# Substitutions in a nanobody against a Death-on-curing family protein

Target, a bacterial Death-on-curing family protein: MTLAPVFLTLEQVLEAHREQLSLFGGSDGVRDQGLLDAALAMPRAGFGGQFAHEDIPAMAAAYLFHIVKNHPFFDGNKRVGADVALIFLALNGLKSLLTNEELVSLTLGVAEGRTSKKDATETLRRKTRRLRRGRKRP

Starting nanobody, numbered sequentially along the chain: QVQLVESGGGLVQAGGSLRLSCAASGFTISSRNLAWFRRAPGKEREFVAAIFSRRSLLFYTDSVKGRFTISRDHAKNTVSLQMNSLRPEDTAVYYCATLEIFGGYDYWGQGTRVTVSA

Predicted complex (target, then binder):
């Protein structure tokens, strides 16, 4: 049974951006609203009732990739892109197994053009698991 | 150690209300993302609502928007789900869980049953 993905709204992404600036500093504001709208449309893109991104990790990678590459904010694009991708996984019952260092490396690779959307997708597929009931303690 | 305990479930007629509570021990809820999930008989577990740390982000699945409200009480170290205008399709076991976006382990409660009669 396929449940419809829970996508983030523009307002929720803007709130995530404000939170990142509150934690890490930087200039507030949306540099290019059109590029932001375009980035947020990509994870849910599709035709004929079919999503273009075939699974939840692919959609998360689309959030990360397009927010980082479109650079819609004055500051915090890498951090917001990564944060939104991981939030999206969690809302859809998945959890990233990436360490902070791996997430930073992935995100920098995207920003610098070394990591394709396909590469980011494969990384998230490999480094994602379902949330499990009953795991209480390390 | 870390524990989440749900309460407030029960039998209610359609159109009624229930308030679920999730008491946390072993950690402070103000520093954690918390969510409610539910599992209806014969179905997969589904996301219901979440409140992310610092209270800047609230999320709801579409079928509960406008009817359910997630909130936190920092003094009591609890997360609550106010469920209004209940429908038979809301019948499920409701679980409180941490929703960490980085590694580590997830903590889940045992669940509380909500039954909504027609």
């Amino acid at each position: 049974m396929t449940l419809a993905p829970v996508f983030l709204t523009l307002e929720q992404v803007l709130e995530a951006h404000r939170e990142q600036l509150s934690l890490f500093g930087g200039s507030d504001g949306v540099r290019d609203q059109g590029l932001l709208d375009a980035a947020l449309a990509m994870p849910r893109a599709g035709f004929g009732g079919q999503f273009a991104h075939e699974d939840i990790p692919a959609m998360a990678a689309a959030y990360l990739f397009h927010i980082v590459k479109n650079h819609p904010f004055f500051d915090g694009n890498k951090r917001v892109g990564a944060d939104v991708a991981l939030i999206f996984l969690a809302l859809n019952g998945l959890k990233s197994l990436l360490t902070n260092e791996e997430l930073v490396s992935l995100t920098l690779g995207v920003a610098e053009g070394r990591t394709s959307k396909k590469d980011a997708t494969e990384t998230l597929r490999r480094k994602t698991r379902r949330l499990r009931r009953g795991r209480k303690r390390p | 150690q870390v524990q989440l305990v749900e309460s407030g479930g029960g039998l209610v007629q359609a159109g009624g209300s229930l308030r679920l509570s999730c008491a946390a021990s072993g950690f402070t809820i103000s520093s954690r993302n918390l969510a409610w999930f539910r599992r209806a008989p014969g179905k997969e577990r589904e996301f219901v609502a979440a409140i992310f740390s610092r209270r800047s982000l609230l999320f709801y699945t579409d079928s509960v928007k406008g009817r359910f409200t997630i909130s936190r009480d920092h003094a009591k170290n609890t997360v609550s789900l106010q469920m209004n205008s209940l429908r038979p399709e809301d019948t499920a076991v409701y679980y409180c869980a941490t929703l960490e976006i980085f590694g580590g382990y997830d903590y889940w409660g045992q669940g509380t049953r909500v039954t909504v009669s027609a």

Nothing here is measured in a lab: the structures are computed, and each effect is judged from the predicted interface.

1. Problem: Binder F59, in CDR2, rests against target L8, Q12, I87 and L91, while Y105, in CDR3, meets target R135, R137 and P138. With F59R and Y105N, is the complex more or less stable? Solution: Far less stable, by prediction, so the starting design remains the current lead. The variant has no reliable pose. A charge among hydrophobic side chains is plausibly costly, but neither substitution is tested alone.

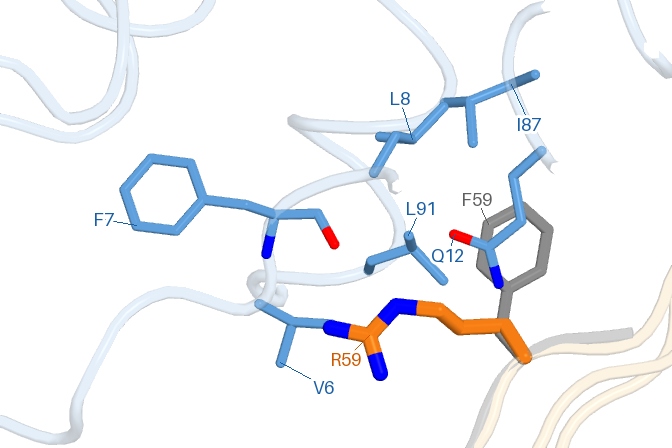
F59R laid onto the earlier design's pose near target L8, Q12, I87 and L91, with the old side chain gray, the new one orange and target residues blue. In every panel, a dashed line is a polar contact in that particular model; only those that persist from model to model count as bonds in the text.

2. Problem: Binder Y105 lies along target R135, R137 and P138, and its CDR3 neighbor Y107 also touches R137. Do Y105F and Y107I make the binder less sticky? Solution: Yes, it is predicted to be less sticky, and both are dropped. F105 shifts to target G134, R135 and K136, while I107 finds no lasting partner. Losing contact with R137 may matter, though the two effects cannot be separated.

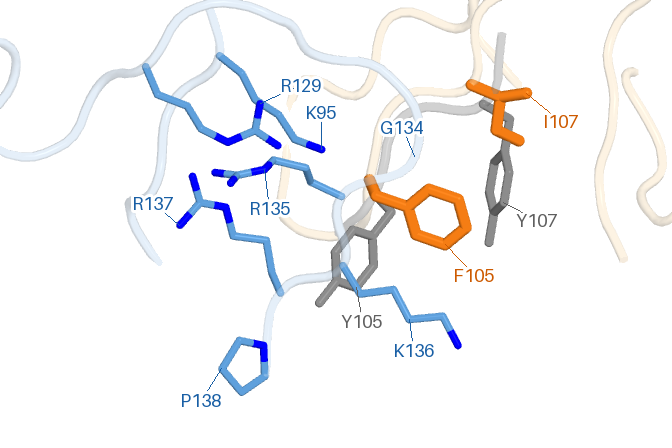
Y105F and Y107I beside target G134 through P138.

3. Problem: Binder D106, in CDR3, forms salt bridges with target K95 and R129, and Y107 touches target R137. What should we expect from D106F with Y107M? Solution: Binding is expected to be greatly impaired, and the current lead stays. No trustworthy pose emerges. Removing a negative charge from between two positive partners is a plausible cause, although this pair does not isolate it.

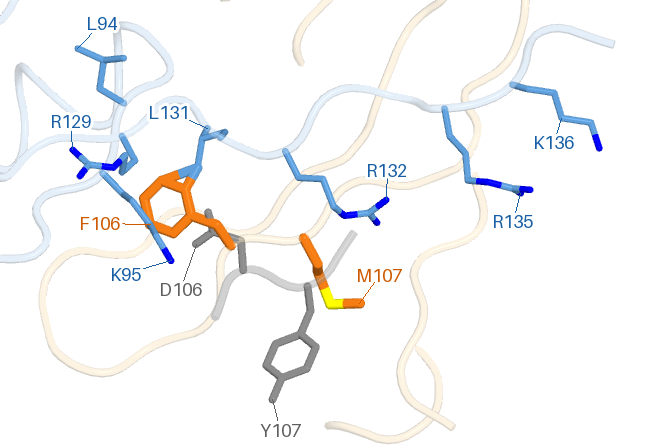
D106F and Y107M near target K95, R129 and R135.

4. Problem: Binder L57, in CDR2, leans on Q12 and E15 of a target helix. How does predicted affinity respond to L57I? Solution: It rises, and L57I enters the current lead. I57 keeps both contacts and adds target A16. Binder F52 also reaches target L91, and binder R55 reaches target R18. A side chain that branches nearer the backbone seems to fit this helix better.

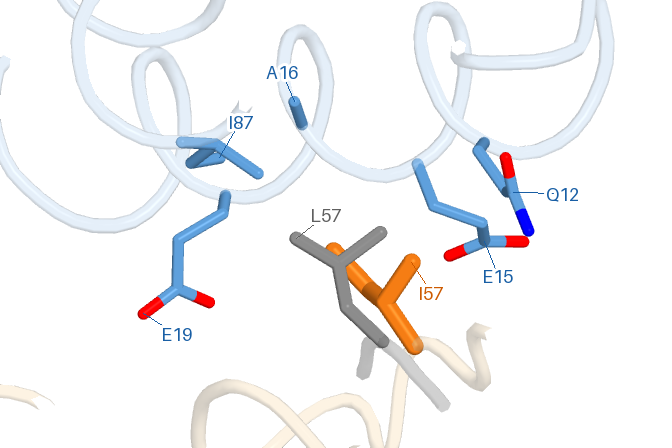
L57I with target Q12, E15 and A16.

5. Problem: Binder F59 covers target L8, Q12, I87 and L91. Is F59A a good or bad idea for binding? Solution: A bad idea, as predicted binding drops sharply, and F59 stays. The variant cannot be placed with confidence. Alanine's methyl group is probably too small to cover this largely hydrophobic patch.

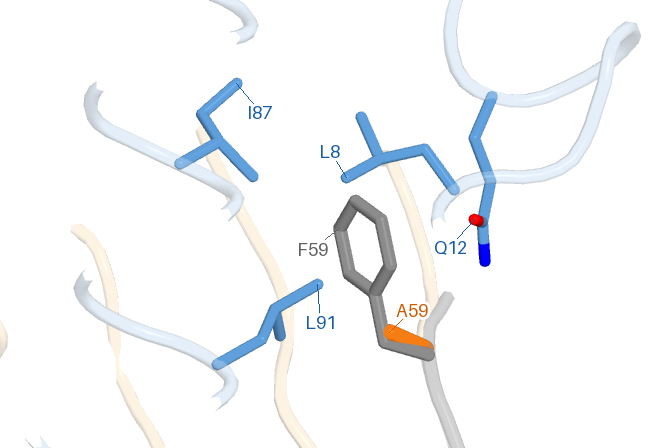
F59A with target L8, Q12, I87 and L91.

6. Problem: Binder Y107 lies against target R137. Would Y107E make the complex more or less stable? Solution: About equally stable in the prediction, so the current lead is unchanged. E107 makes no persistent contact despite the positive charges nearby, which suggests that the tyrosine's contact contributes little.

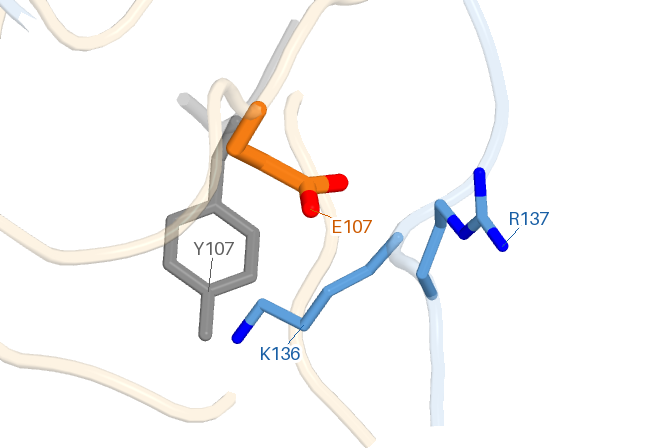
Y107E near target K136 and R137.

7. Problem: In CDR3, binder I101 touches target L86, and F102 touches target L86 and L103. Is the binder less sticky with I101L and F102G? Solution: No, it is predicted to be stickier, and both are carried forward. L101 spans target L86 and I87, while G102 only grazes target N100. Binder F52 loses target L91, and binder G103 loses its backbone hydrogen bond to target K95. Better leucine packing or a more flexible loop could outweigh those losses, but neither substitution can claim the gain alone.

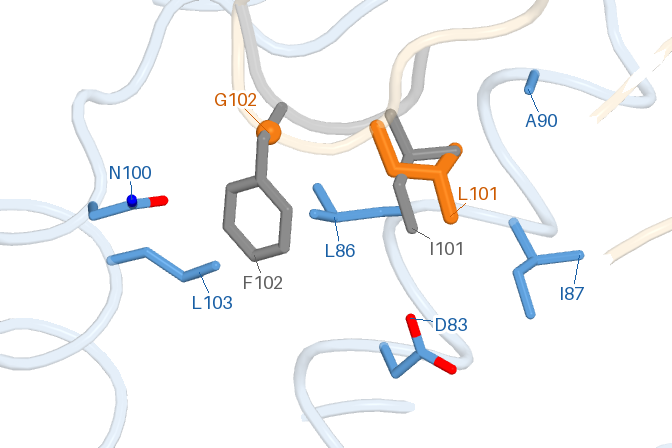
I101L and F102G with target L86, I87, N100 and L103.

8. Problem: Binder F59 still sits on target L8, Q12, I87 and L91. How should F59S compare with the current lead? Solution: Expected binding is severely impaired, and the substitution is discarded. There is no dependable pose to inspect, but small, polar serine presumably cannot replace the ring's hydrophobic surface.

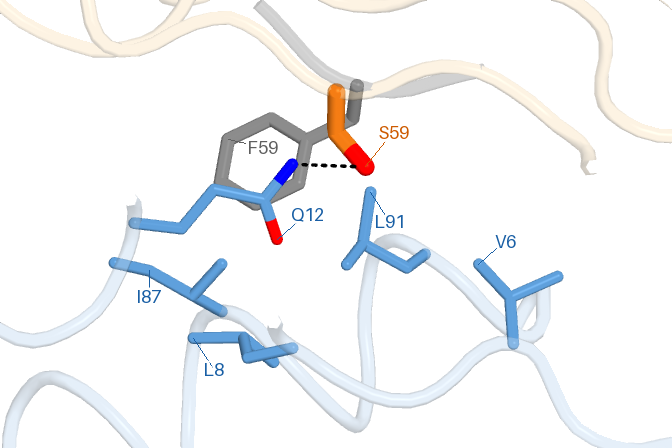
F59S with target V6, L8, Q12, I87 and L91.

9. Problem: Binder S53, in CDR2, presses against target E19. What does S53G do to predicted affinity? Solution: It rises, and S53G joins the current lead. G53 hardly meets E19, but the backbones of binder R54 and R55 now hydrogen-bond to it, and binder I57 picks up target A16 again. Removing the side chain probably lets the loop settle against the helix.

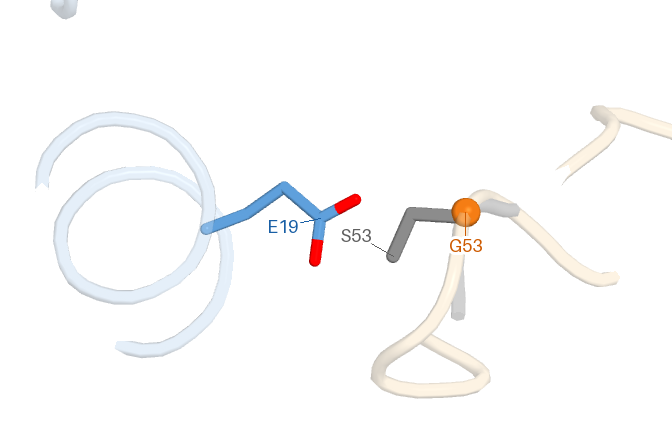
S53G beside target E19.

10. Problem: Binder L58, in CDR2, hydrogen-bonds to target Q12 through its backbone. Is L58N a good or bad idea? Solution: A bad idea, since computed binding drops, and L58 stays. N58 makes the same bond, so the contacts do not explain the loss.

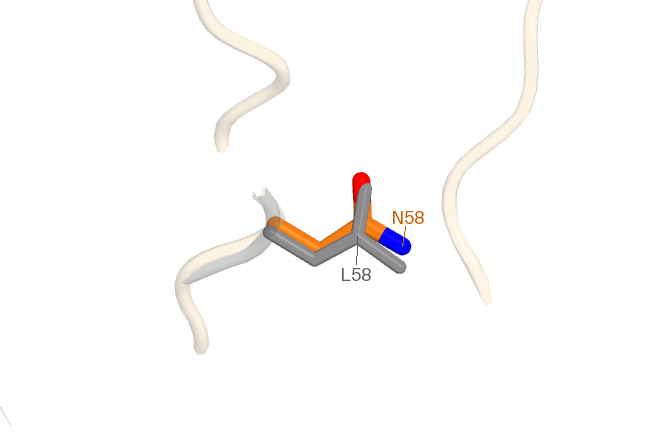
L58N, with no target residue close enough to draw.

11. Problem: Binder D106 now lies against target K95 and forms a salt bridge with it. Does D106Y leave the complex more or less stable? Solution: Much less stable as modelled, so D106 is retained. No convincing pose appears. Tyrosine removes the complementary charge and adds bulk, and either could be responsible.

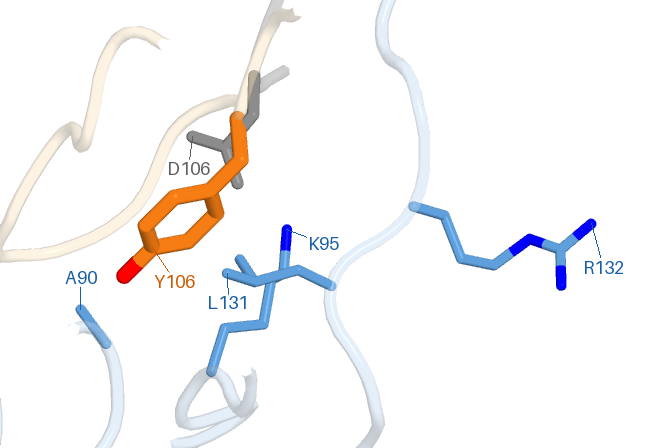
D106Y with target A90, K95, L131 and R132.

12. Problem: In CDR3, binder G103 just brushes target K95, and Y107 now has no regular partner. Do G103W and Y107D make the binder less sticky? Solution: Yes, by prediction, and neither is kept. Yet W103 meets target T99, D107 forms a salt bridge with target R137, and binder G102 gains a backbone hydrogen bond to target K95. These added contacts do not explain the decline, though replacing glycine might strain the loop.

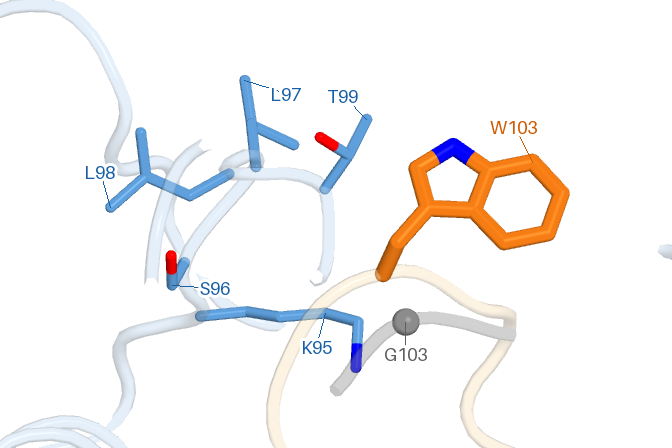
G103W beside target K95 through T99.

13. Problem: The ring of binder F59 contacts target L8, Q12, I87 and L91. What is the expected outcome of F59T? Solution: Predicted binding is heavily impaired, and the current lead stands. The pose is again uncertain. Like alanine and serine, threonine seems too short to span the patch.

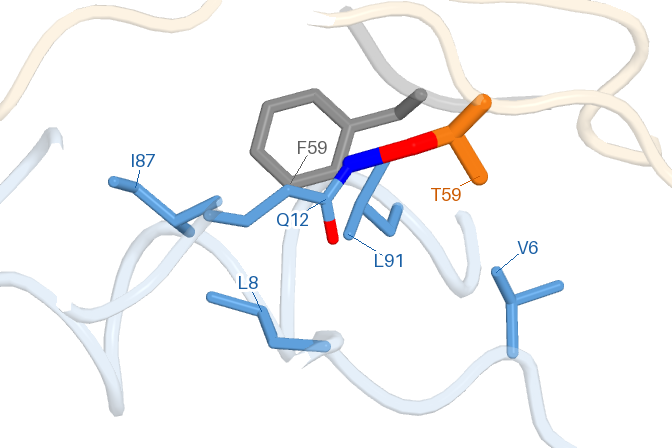
F59T with target V6, L8, Q12, I87 and L91.

14. Problem: In CDR2, binder F52 rests on target I87, and G53 skims target E19. Where does predicted affinity go with F52L and G53N? Solution: It falls steeply, and both are rejected. L52 still touches I87, and N53 lies against E19, but binder R54 and R55 lose their backbone bonds to E19. Binder L99 also trades target L131 for A90. A side chain at 53 may hold the loop away, consistent with step 9, though losing the ring at 52 may also count.

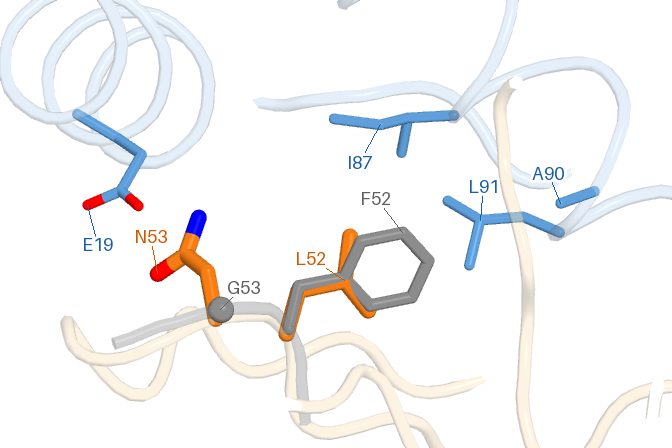
F52L and G53N with target E19, I87, A90 and L91.

15. Problem: Binder Y107 has no lasting contact with the target. Is Y107A a good or bad idea? Solution: Neither, as predicted binding holds steady, and the current lead keeps Y107. A107 also lacks a partner, while binder Y105 gains target K136. As in step 6, the ring at 107 looks dispensable.

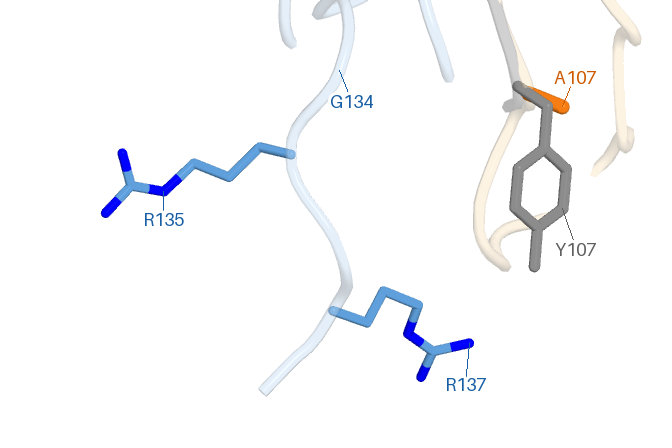
Y107A near target G134, R135 and R137.

16. Problem: Binder E100, in CDR3, makes a backbone hydrogen bond to target K95. Is the complex more or less stable with E100S? Solution: Its computed stability is about the same, and the substitution is not adopted. S100 preserves the bond, and binder R54 gains a hydrogen bond to target S22. Position 100 apparently contributes mainly through its backbone.

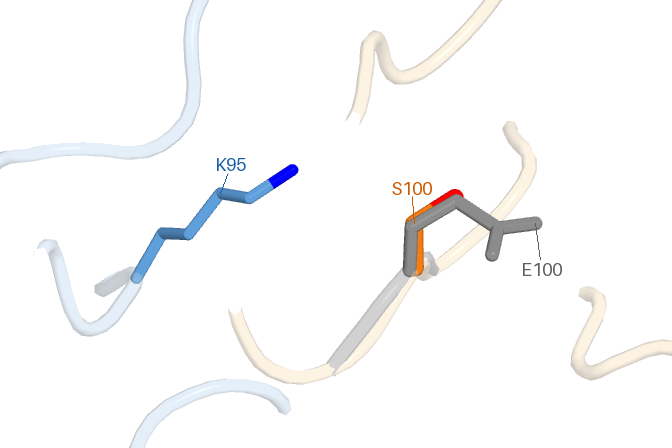
E100S beside target K95.

The best design overall carries S53G, L57I, I101L and F102G, and is predicted to bind far better than the start: QVQLVESGGGLVQAGGSLRLSCAASGFTISSRNLAWFRRAPGKEREFVAAIFGRRSILFYTDSVKGRFTISRDHAKNTVSLQMNSLRPEDTAVYYCATLELGGGYDYWGQGTRVTVSA

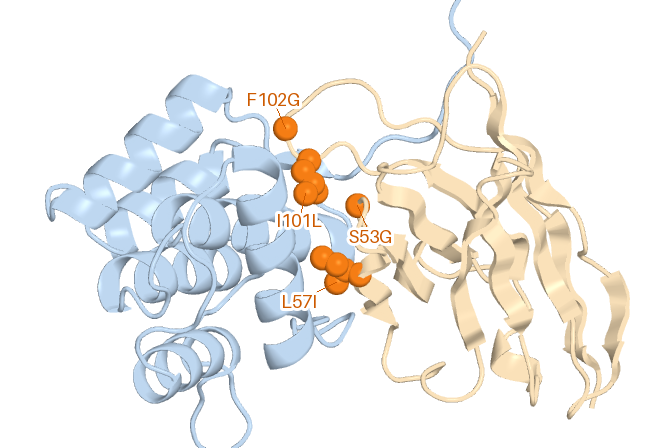
The whole final complex, with the target pale blue, the binder pale orange and side chains that differ from the start as orange spheres.

What, then, does this target want? The predictions favor hydrophobic cover for target V6, L8, L86, I87 and L91, supplied by binder F59 together with F47, F52 and L101. Leucine at 101 is supported only in combination with glycine at 102. Along the target helix from Q12 to E19, they favor isoleucine at binder 57, leucine over asparagine at 58, and glycine at 53, which appears to let the neighboring backbone reach E19.

At target K95, they favor the negative charge of binder D106, accompanied by backbone bonds from E100 and G104. Binder framework residues F37, E44, R45 and W108 meet target R130 through R133, though no step tests them.

Binder 100 tolerates serine, and 107 tolerates alanine or glutamate. The predictions argue against small side chains at 59, an aromatic replacement at 106, and assuming that extra contacts mean tighter binding.